A phenylalanine on a strand, and what to put against it

In the middle of this site, a phenylalanine on a target strand offers its flat, greasy ring to any partner. What should a binder lay against it, and what should surround that contact? The target is a HIRAN domain-containing protein from Zavarzinia, and the binder is a 92-residue minibinder. Both the structures and the binding outcomes described here are computed, not measured.

Target sequence: MRNVDGSSRQQILTRCRAGDPVELRPEPTNPHDSNAVAVYVSGRQVGYVSRQKAPRILRDIECSRIIFVSVYKVSGGTKEKPSRGIVLYVAVRA

Starting binder sequence: MRRYRLIFEKTINFDAKGEEYELYIYVFAPEEGGETVYLVLLEPDDDEDEVDAEFRFRNTSAERAKRFALNLAEAIIKQGILPADVNFYILE

Modelled complex:
């Protein structure tokens, strides 16, 4: 999986660490999923919010309830699971 | 039972809900080796017995943990709310 500028999302994930700032960007014009929410770390896309969780995240974004998003951990990258994933902390207004 | 040392402490004065408050920020690091865990705590100044937010990290640096704590504090303060008015969750 590569970004428009040719950068590898898996390589970007190797440099991500817990505590890094994250931006969530809705993609309402995404032809595969109008609920798609892209995940960016340091200005580069590393993936998407899962289809199951994207609708809730979109509601929070649209209602201006999300105040802060950060990396919780990078999962995988082991012999058993070589593909890396990203897990986020999300802070929302009550 | 792991022992931790305080590696960063800051107090920020801020206004919320028409009142003046102090926000305490603590960052702890484990004293013994292994995976690095940084504990970040945010507390309001009026309740010394209550931790409003606690975060644990692995495989990160003290600088990243401090940056996280300061950025989160800034986000909360900008909203004019208390840490207790914020819900935190993990998204996989």
């Amino acid at each position: 999986m590569r970004n428009v500028d040719g950068s590898s999302r898996q390589q970007i994930l190797t440099r991500c660490r817990a505590g890094d700032p994250v931006e969530l960007r809705p993609e309402p014009t995404n032809p595969h999923d109008s609920n798609a929410v892209a995940v960016y770390v340091s200005g580069r896309q590393v993936g998407y919010v899962s289809r199951q969780k994207a609708p809730r995240i979109l509601r929070d974004i649209e209602c201006s309830r999300i105040i802060f998003v950060s990396v919780y951990k990078v999962s995988g990258g082991t012999k058993e699971k070589p593909s890396r994933g990203i897990v986020l902390y999300v802070a929302v207004r009550a | 039972m792991r022992r931790y040392r305080l590696i960063f402490e800051k107090t920020i004065n801020f206004d919320a809900k028409g009142e003046e408050y102090e926000l305490y920020i603590y960052v702890f690091a484990p004293e013994e080796g292994g995976e690095t865990v940084y504990l970040v705590l945010l507390e309001p100044d009026d309740d010394e017995d209550e931790v409003d937010a606690e975060f644990r990290f692995r495989n990160t640096s003290a600088e990243r943990a401090k940056r996280f704590a300061l950025n989160l504090a800034e986000a909360i303060i900008k909203q004019g709310i208390l840490p207790a008015d914020v819900n935190f969750y993990i998204l996989e």

That phenylalanine is the target's F68. The binder's helix 1 covers it with F68, N71, L72 and A75. Beside it, binder strand 4 places F55 and F57 near the target's Y89, and F57 also reaches A18. Binder strand 5 runs along the target strand from V87 to R93, pairing backbone to backbone, while binder R64 forms a salt bridge with target D20. Each step below edits the best design so far.

1. What happens if the binder takes R58Y, L72E and Y89W together? R58 only grazes target A18, L72 covers F68, and Y89 touches I57, V90 and V92, with a hydrogen bond to D60.
Prediction: affinity falls sharply, and the best design so far stays. The model finds no reliable placement for this variant, so there are no new contacts to read. One plausible cause is L72E, which puts a charge against a greasy ring, but the step can't separate the three edits.

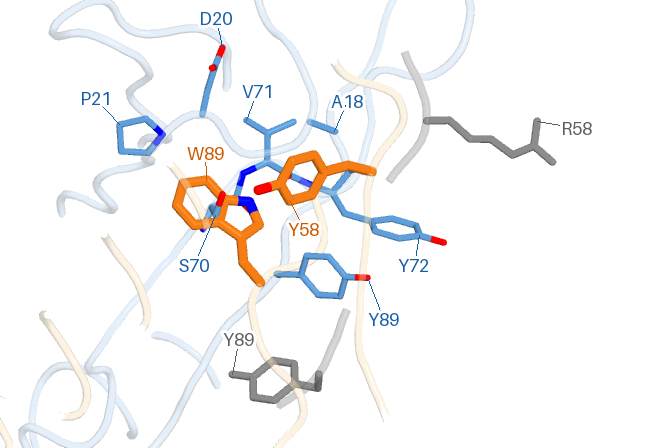
Binder edits Y89W and R58Y, laid onto the earlier design's pose, near target Y72, Y89 and A18, with old side chains gray, new ones orange and target residues blue. Dashes in these pictures mark polar contacts in a single prediction; only those that persist from model to model count as bonds in the text.

2. Can the edges of the sheet change, with F55L, N87K and E92A? F55 rests on target Y89, N87 pairs with V92 through its backbone, and E92 sits against V87.
Prediction: this is expected to hurt badly, and the edits are dropped. The binder's position becomes uncertain. Leucine lacks the aromatic ring that F55 offers Y89, which may contribute, though the blame can't be assigned.

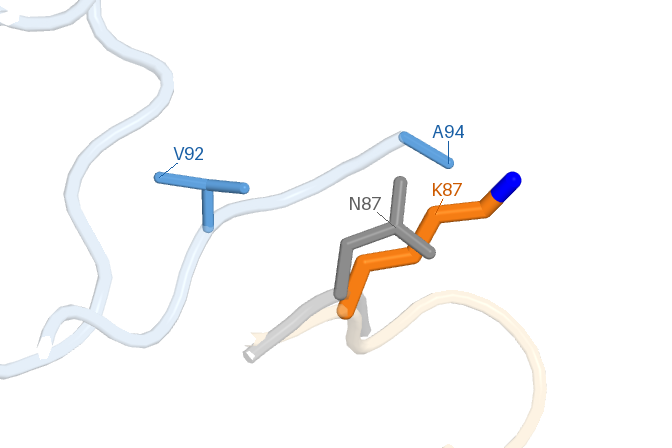
Binder edit N87K near target V92 and A94.

3. Would R56Y, F57M and E92I suit the surface better? R56 brushes target Y72 and Y89, F57 covers A18 and Y89, and E92 lies on V87.
Prediction: the modelled interaction gets much weaker, so the design does not move. No trustworthy pose emerges. All three edits remove a charge or a ring, but nothing here shows which one matters.

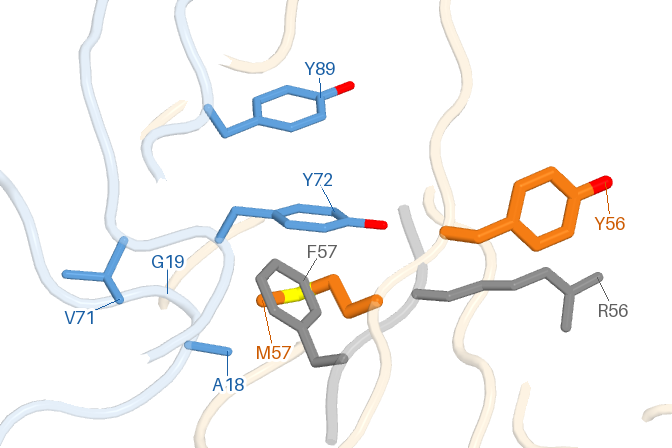
Binder edits F57M and R56Y near target A18, G19, Y72 and Y89.

4. Do gentler swaps fare differently: F57Y, L72V and F88I? F57 touches target A18 and Y89, L72 touches F68, and F88 touches A91.
Prediction: they do not; predicted affinity drops by a large margin and the previous design is kept. Again the model cannot place the binder with confidence. Two of the edits trim greasy bulk, a possible cause that remains untested on its own.

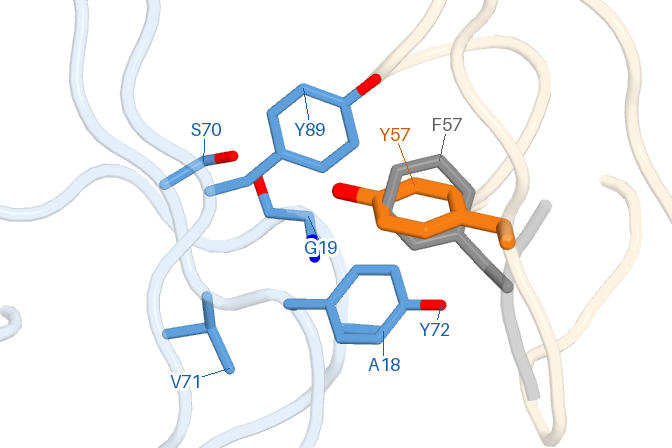
Binder edit F57Y near target A18, G19, Y72 and Y89.

5. What does a single edit, F55E, do? The F55 ring lies against target Y89.
Prediction: a steep loss, and F55 stays. With only one edit made, the loss belongs to it. The complex has no dependable pose, probably because a charged side chain is a poor substitute for a greasy ring beside an aromatic neighbour.

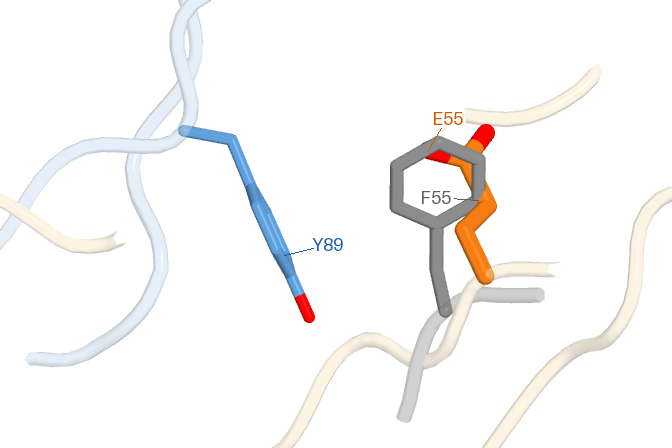
Binder edit F55E, laid onto the earlier design's pose, near target Y89.

6. How much change can the greasy patch take, with L72Y, I90L and L91E? L72 covers target F68, I90 touches Y72 and Y89, and L91 fills a pocket lined by V49, K53, I57, L88 and V90.
Prediction: binding is expected to suffer heavily, and the edits are not carried forward. The model loses its grip on the binder's placement. Glutamate at 91 would bring charge among mostly greasy neighbours, a likely contributor but not an isolated one.

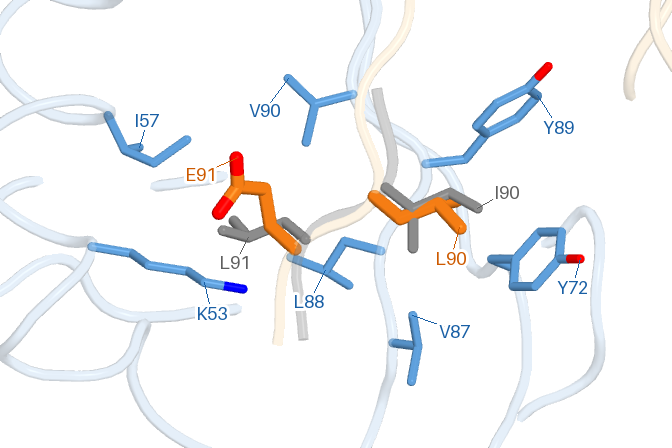
Binder edits L91E and I90L near target K53, I57, Y72, L88, Y89 and V90.

7. Is any large greasy residue good enough on the helix, as in F68L? Binder F68 touches target G19, F68, S70 and Y89.
Prediction: apparently not, since this lone edit costs a great deal of predicted affinity. Binder F68 remains. No firm pose survives; leucine is greasy but has no ring, and the ring is probably what this spot, with two target aromatics, rewards.

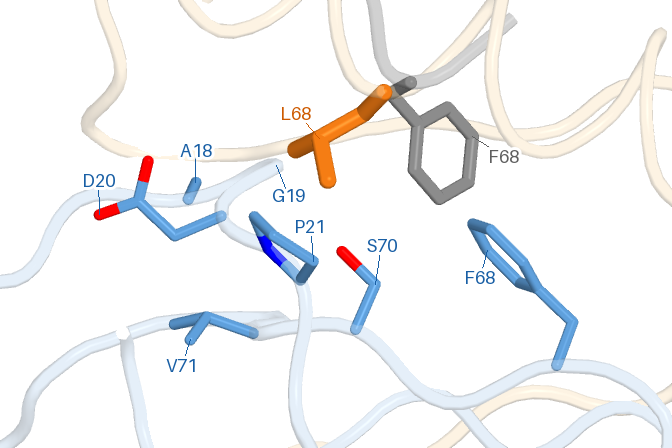
Binder edit F68L, laid onto the earlier design's pose, near target G19, F68 and S70.

8. And if strand 5 gives up its tyrosine, with Y89M alone? Binder Y89 touches target I57, V90 and V92, hydrogen-bonds to D60, and pairs with V90 through its backbone.
Prediction: affinity rises, and M89 joins the best design so far. M89 keeps the backbone pairing and still touches V90 and V92, but the contacts to I57 and D60 are gone, and N71 loosens from target F68. The contacts do not explain the gain.

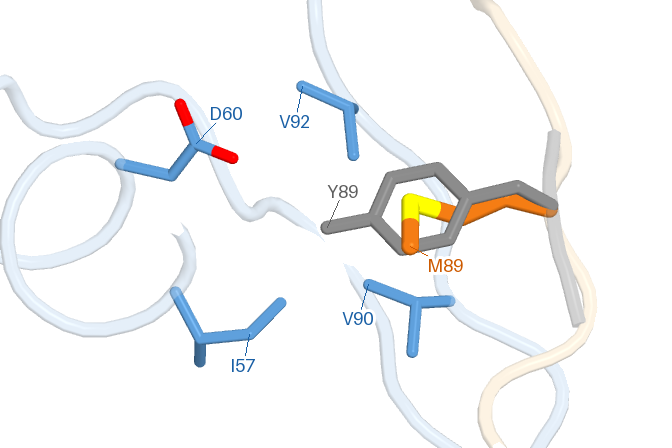
Binder edit Y89M near target I57, D60, V90 and V92.

9. With M89 in place, what of F55E, F57L and Q79N? F55 touches target Y89, F57 touches A18, G19 and Y89, and Q79 touches I67 and hydrogen-bonds to R93.
Prediction: the modelled interaction weakens greatly, and the M89 design stands. This time there is a pose to read. E55 hydrogen-bonds to Y89, L57 loses Y89 but keeps A18 and G19, and N79 keeps both of its partners. Charge at 55 is a reasonable suspect, since F55E also failed alone.

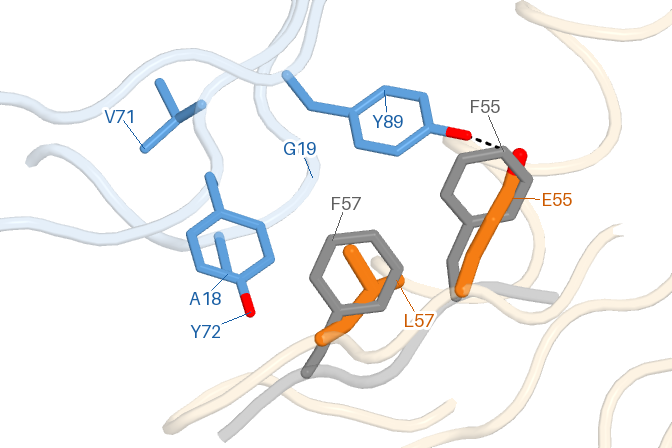
Binder edits F57L and F55E near target A18, G19, Y72 and Y89.

10. Could F55Y, I90A and E92D trade grease for polarity? F55 touches target Y89, I90 touches Y72 and Y89, and E92 touches V87.
Prediction: a large drop, so none of the three is adopted. Y55 still covers Y89, and D92 even gains a salt bridge with K53. A90, however, no longer reaches Y72 or Y89, and F57 loses Y89 too. The small alanine may be the weak point, though the edits came together.

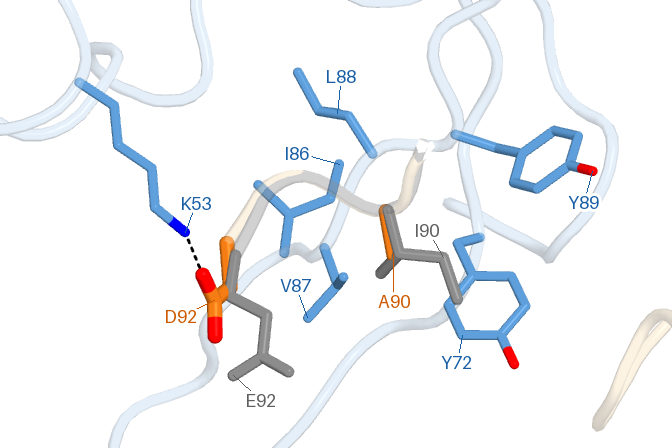
Binder edits I90A and E92D near target K53, Y72, V87, L88 and Y89.

11. What if polar groups arrive at several places, with F55E, L72M and L91Q? F55 touches target Y89, L72 touches F68, and L91 sits among V49, K53, I57, L88 and V90.
Prediction: much poorer binding is expected, and the design is unchanged. No convincing pose is found. E55 alone was already costly in the earlier background, so this step says little about M72 or Q91 separately.

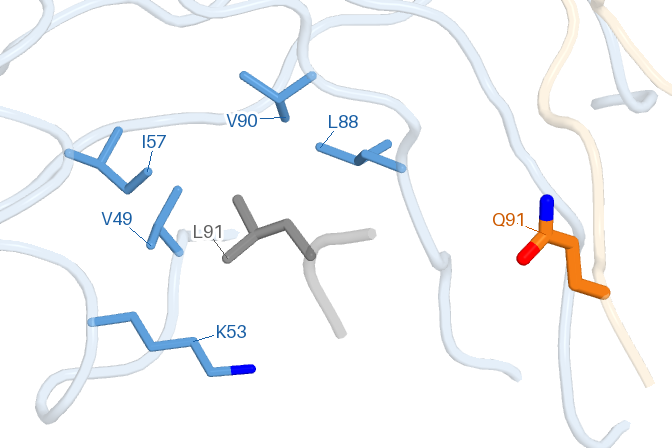
Binder edit L91Q, laid onto the earlier design's pose, near target V49, K53, I57, L88 and V90.

12. Does the charge at the end of strand 5 matter, if E92N is the only edit? E92 rests on target V87.
Prediction: essentially no difference, and E92 is retained. N92 still rests on V87, so the negative charge seems to contribute little here.

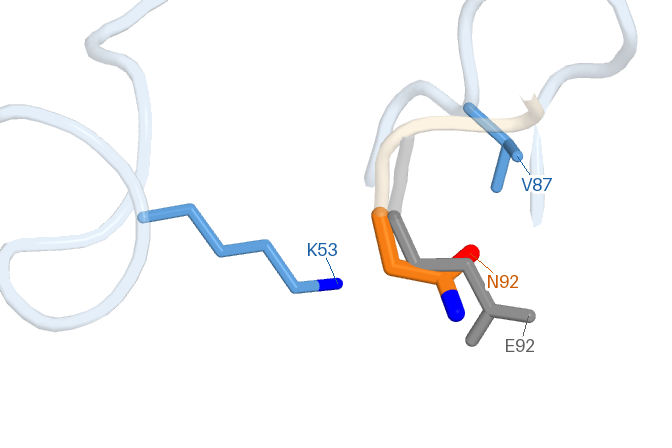
Binder edit E92N near target K53 and V87.

13. Can a big ring replace a charged arm, with F57L, R64W and I76M? F57 touches target A18, G19 and Y89, R64 touches R17 and bridges to D20, and I76 barely meets I67.
Prediction: affinity falls a long way, and the edits are set aside. W64 covers A18, G19, Y72 and Y89 but gives up the salt bridge, while L57 and M76 hold nothing steadily and F55 and T60 lose their contacts. The lost charge pairing may matter, but the whole arrangement has changed.

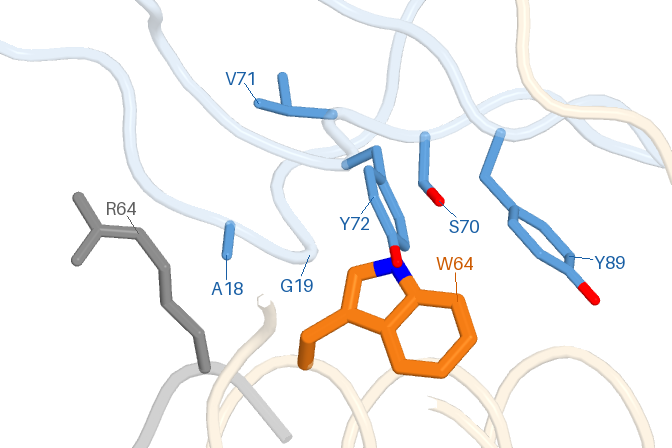
Binder edit R64W, with the old binder laid onto the new pose, near target A18, G19, Y72 and Y89.

14. Would R64N, L72I and Q79W do better along the helix? R64 touches target R17 and bridges to D20, L72 touches F68, and Q79 touches I67 and hydrogen-bonds to R93.
Prediction: it is expected to hurt severely; the best design so far holds. I72 covers F68 and Y89, and W79 covers I67 and R93, yet N64 reaches only A18. F55 and F57 also lose contacts. Uncharged asparagine cannot form the salt bridge with D20, which may be part of the cost.

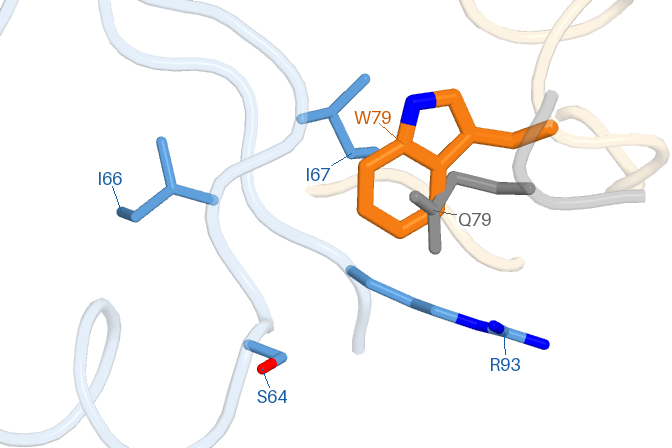
Binder edit Q79W near target I66, I67 and R93.

15. Can valine serve in the loops, as T60V, D85V and E92V? T60 hydrogen-bonds to the backbone of target A18, D85 pairs with A94 backbone to backbone, and E92 touches V87.
Prediction: a severe loss, with nothing carried forward. The pose is unreliable. Valine's side chain cannot hydrogen-bond as T60's does, a likely but unisolated factor.

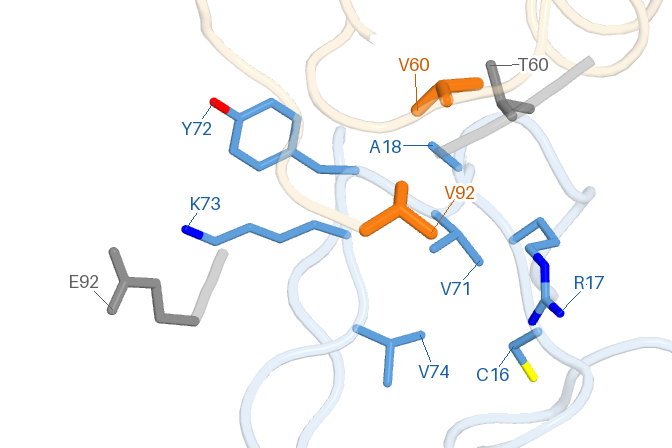
Binder edits E92V and T60V, laid onto the earlier design's pose, near target R17, A18 and Y72.

16. What about F57L, N71R and E92N as a set? F57 touches target A18, G19 and Y89, N71 barely meets F68, and E92 touches V87.
Prediction: the modelled interaction gets stronger, and all three edits are adopted. L57 keeps A18 and Y89, and N92 adds a backbone hydrogen bond to K53. R71 hydrogen-bonds to the backbone of G19 and covers P21 and F68. The longer arginine probably helps through this added reach, but the credit belongs to the set.

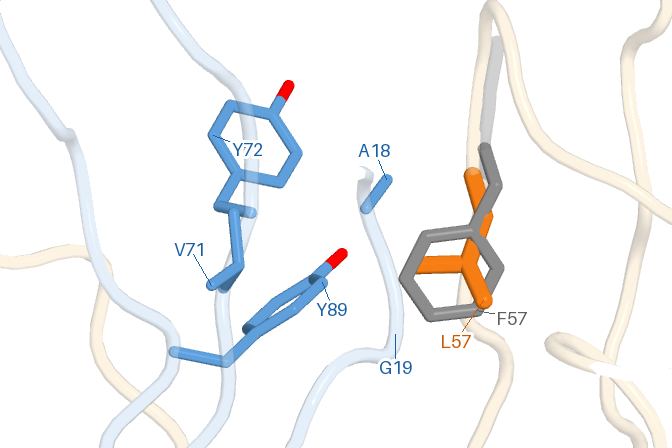
Binder edit F57L near target A18, G19, Y72 and Y89.

The best design overall is therefore the one from step 16, carrying F57L, N71R, Y89M and E92N. Its predicted affinity is far above the starting design's, and its modelled interface is confident.

Final binder sequence: MRRYRLIFEKTINFDAKGEEYELYIYVFAPEEGGETVYLVLLEPDDDEDEVDAEFRLRNTSAERAKRFALRLAEAIIKQGILPADVNFMILN

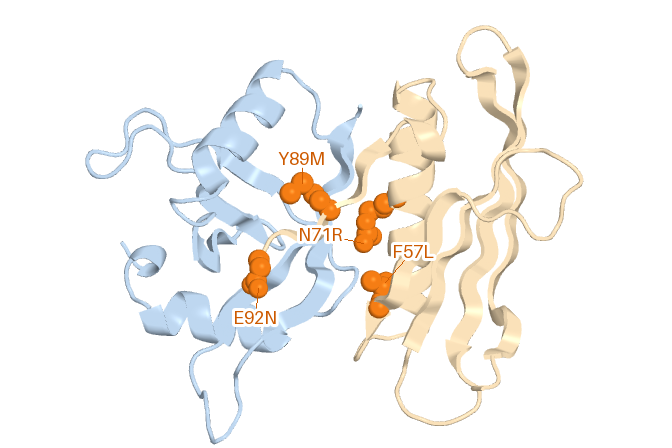
The whole final complex, with the target pale blue, the binder pale orange, and the side chains that differ from the start shown as orange spheres.

What does this target want from a binder? The predictions favor aromatic rings at binder positions 55 and 68, against target Y89 and F68. F55E and F68L each failed alone, so avoid a negative charge at 55 and the loss of the ring at 68.

Around them, the evidence is softer because edits came together. Keeping L72 on target F68, and I90 and L91 in their greasy surroundings, looks prudent: every replacement tried there sat in a losing set. The same holds for R64, with its salt bridge to D20, and for T60, with its hydrogen bond to A18.

Some positions are more forgiving. Position 57 accepts leucine in the final set, though leucine also appeared in losing ones. Position 92 takes asparagine without cost. Position 89 favors methionine over tyrosine, for reasons the contacts leave open. At 71, a long, positively charged arginine that reaches G19 and P21 is promising, though never tested alone. Along strand 5, the backbone pairing with the target strand is worth preserving.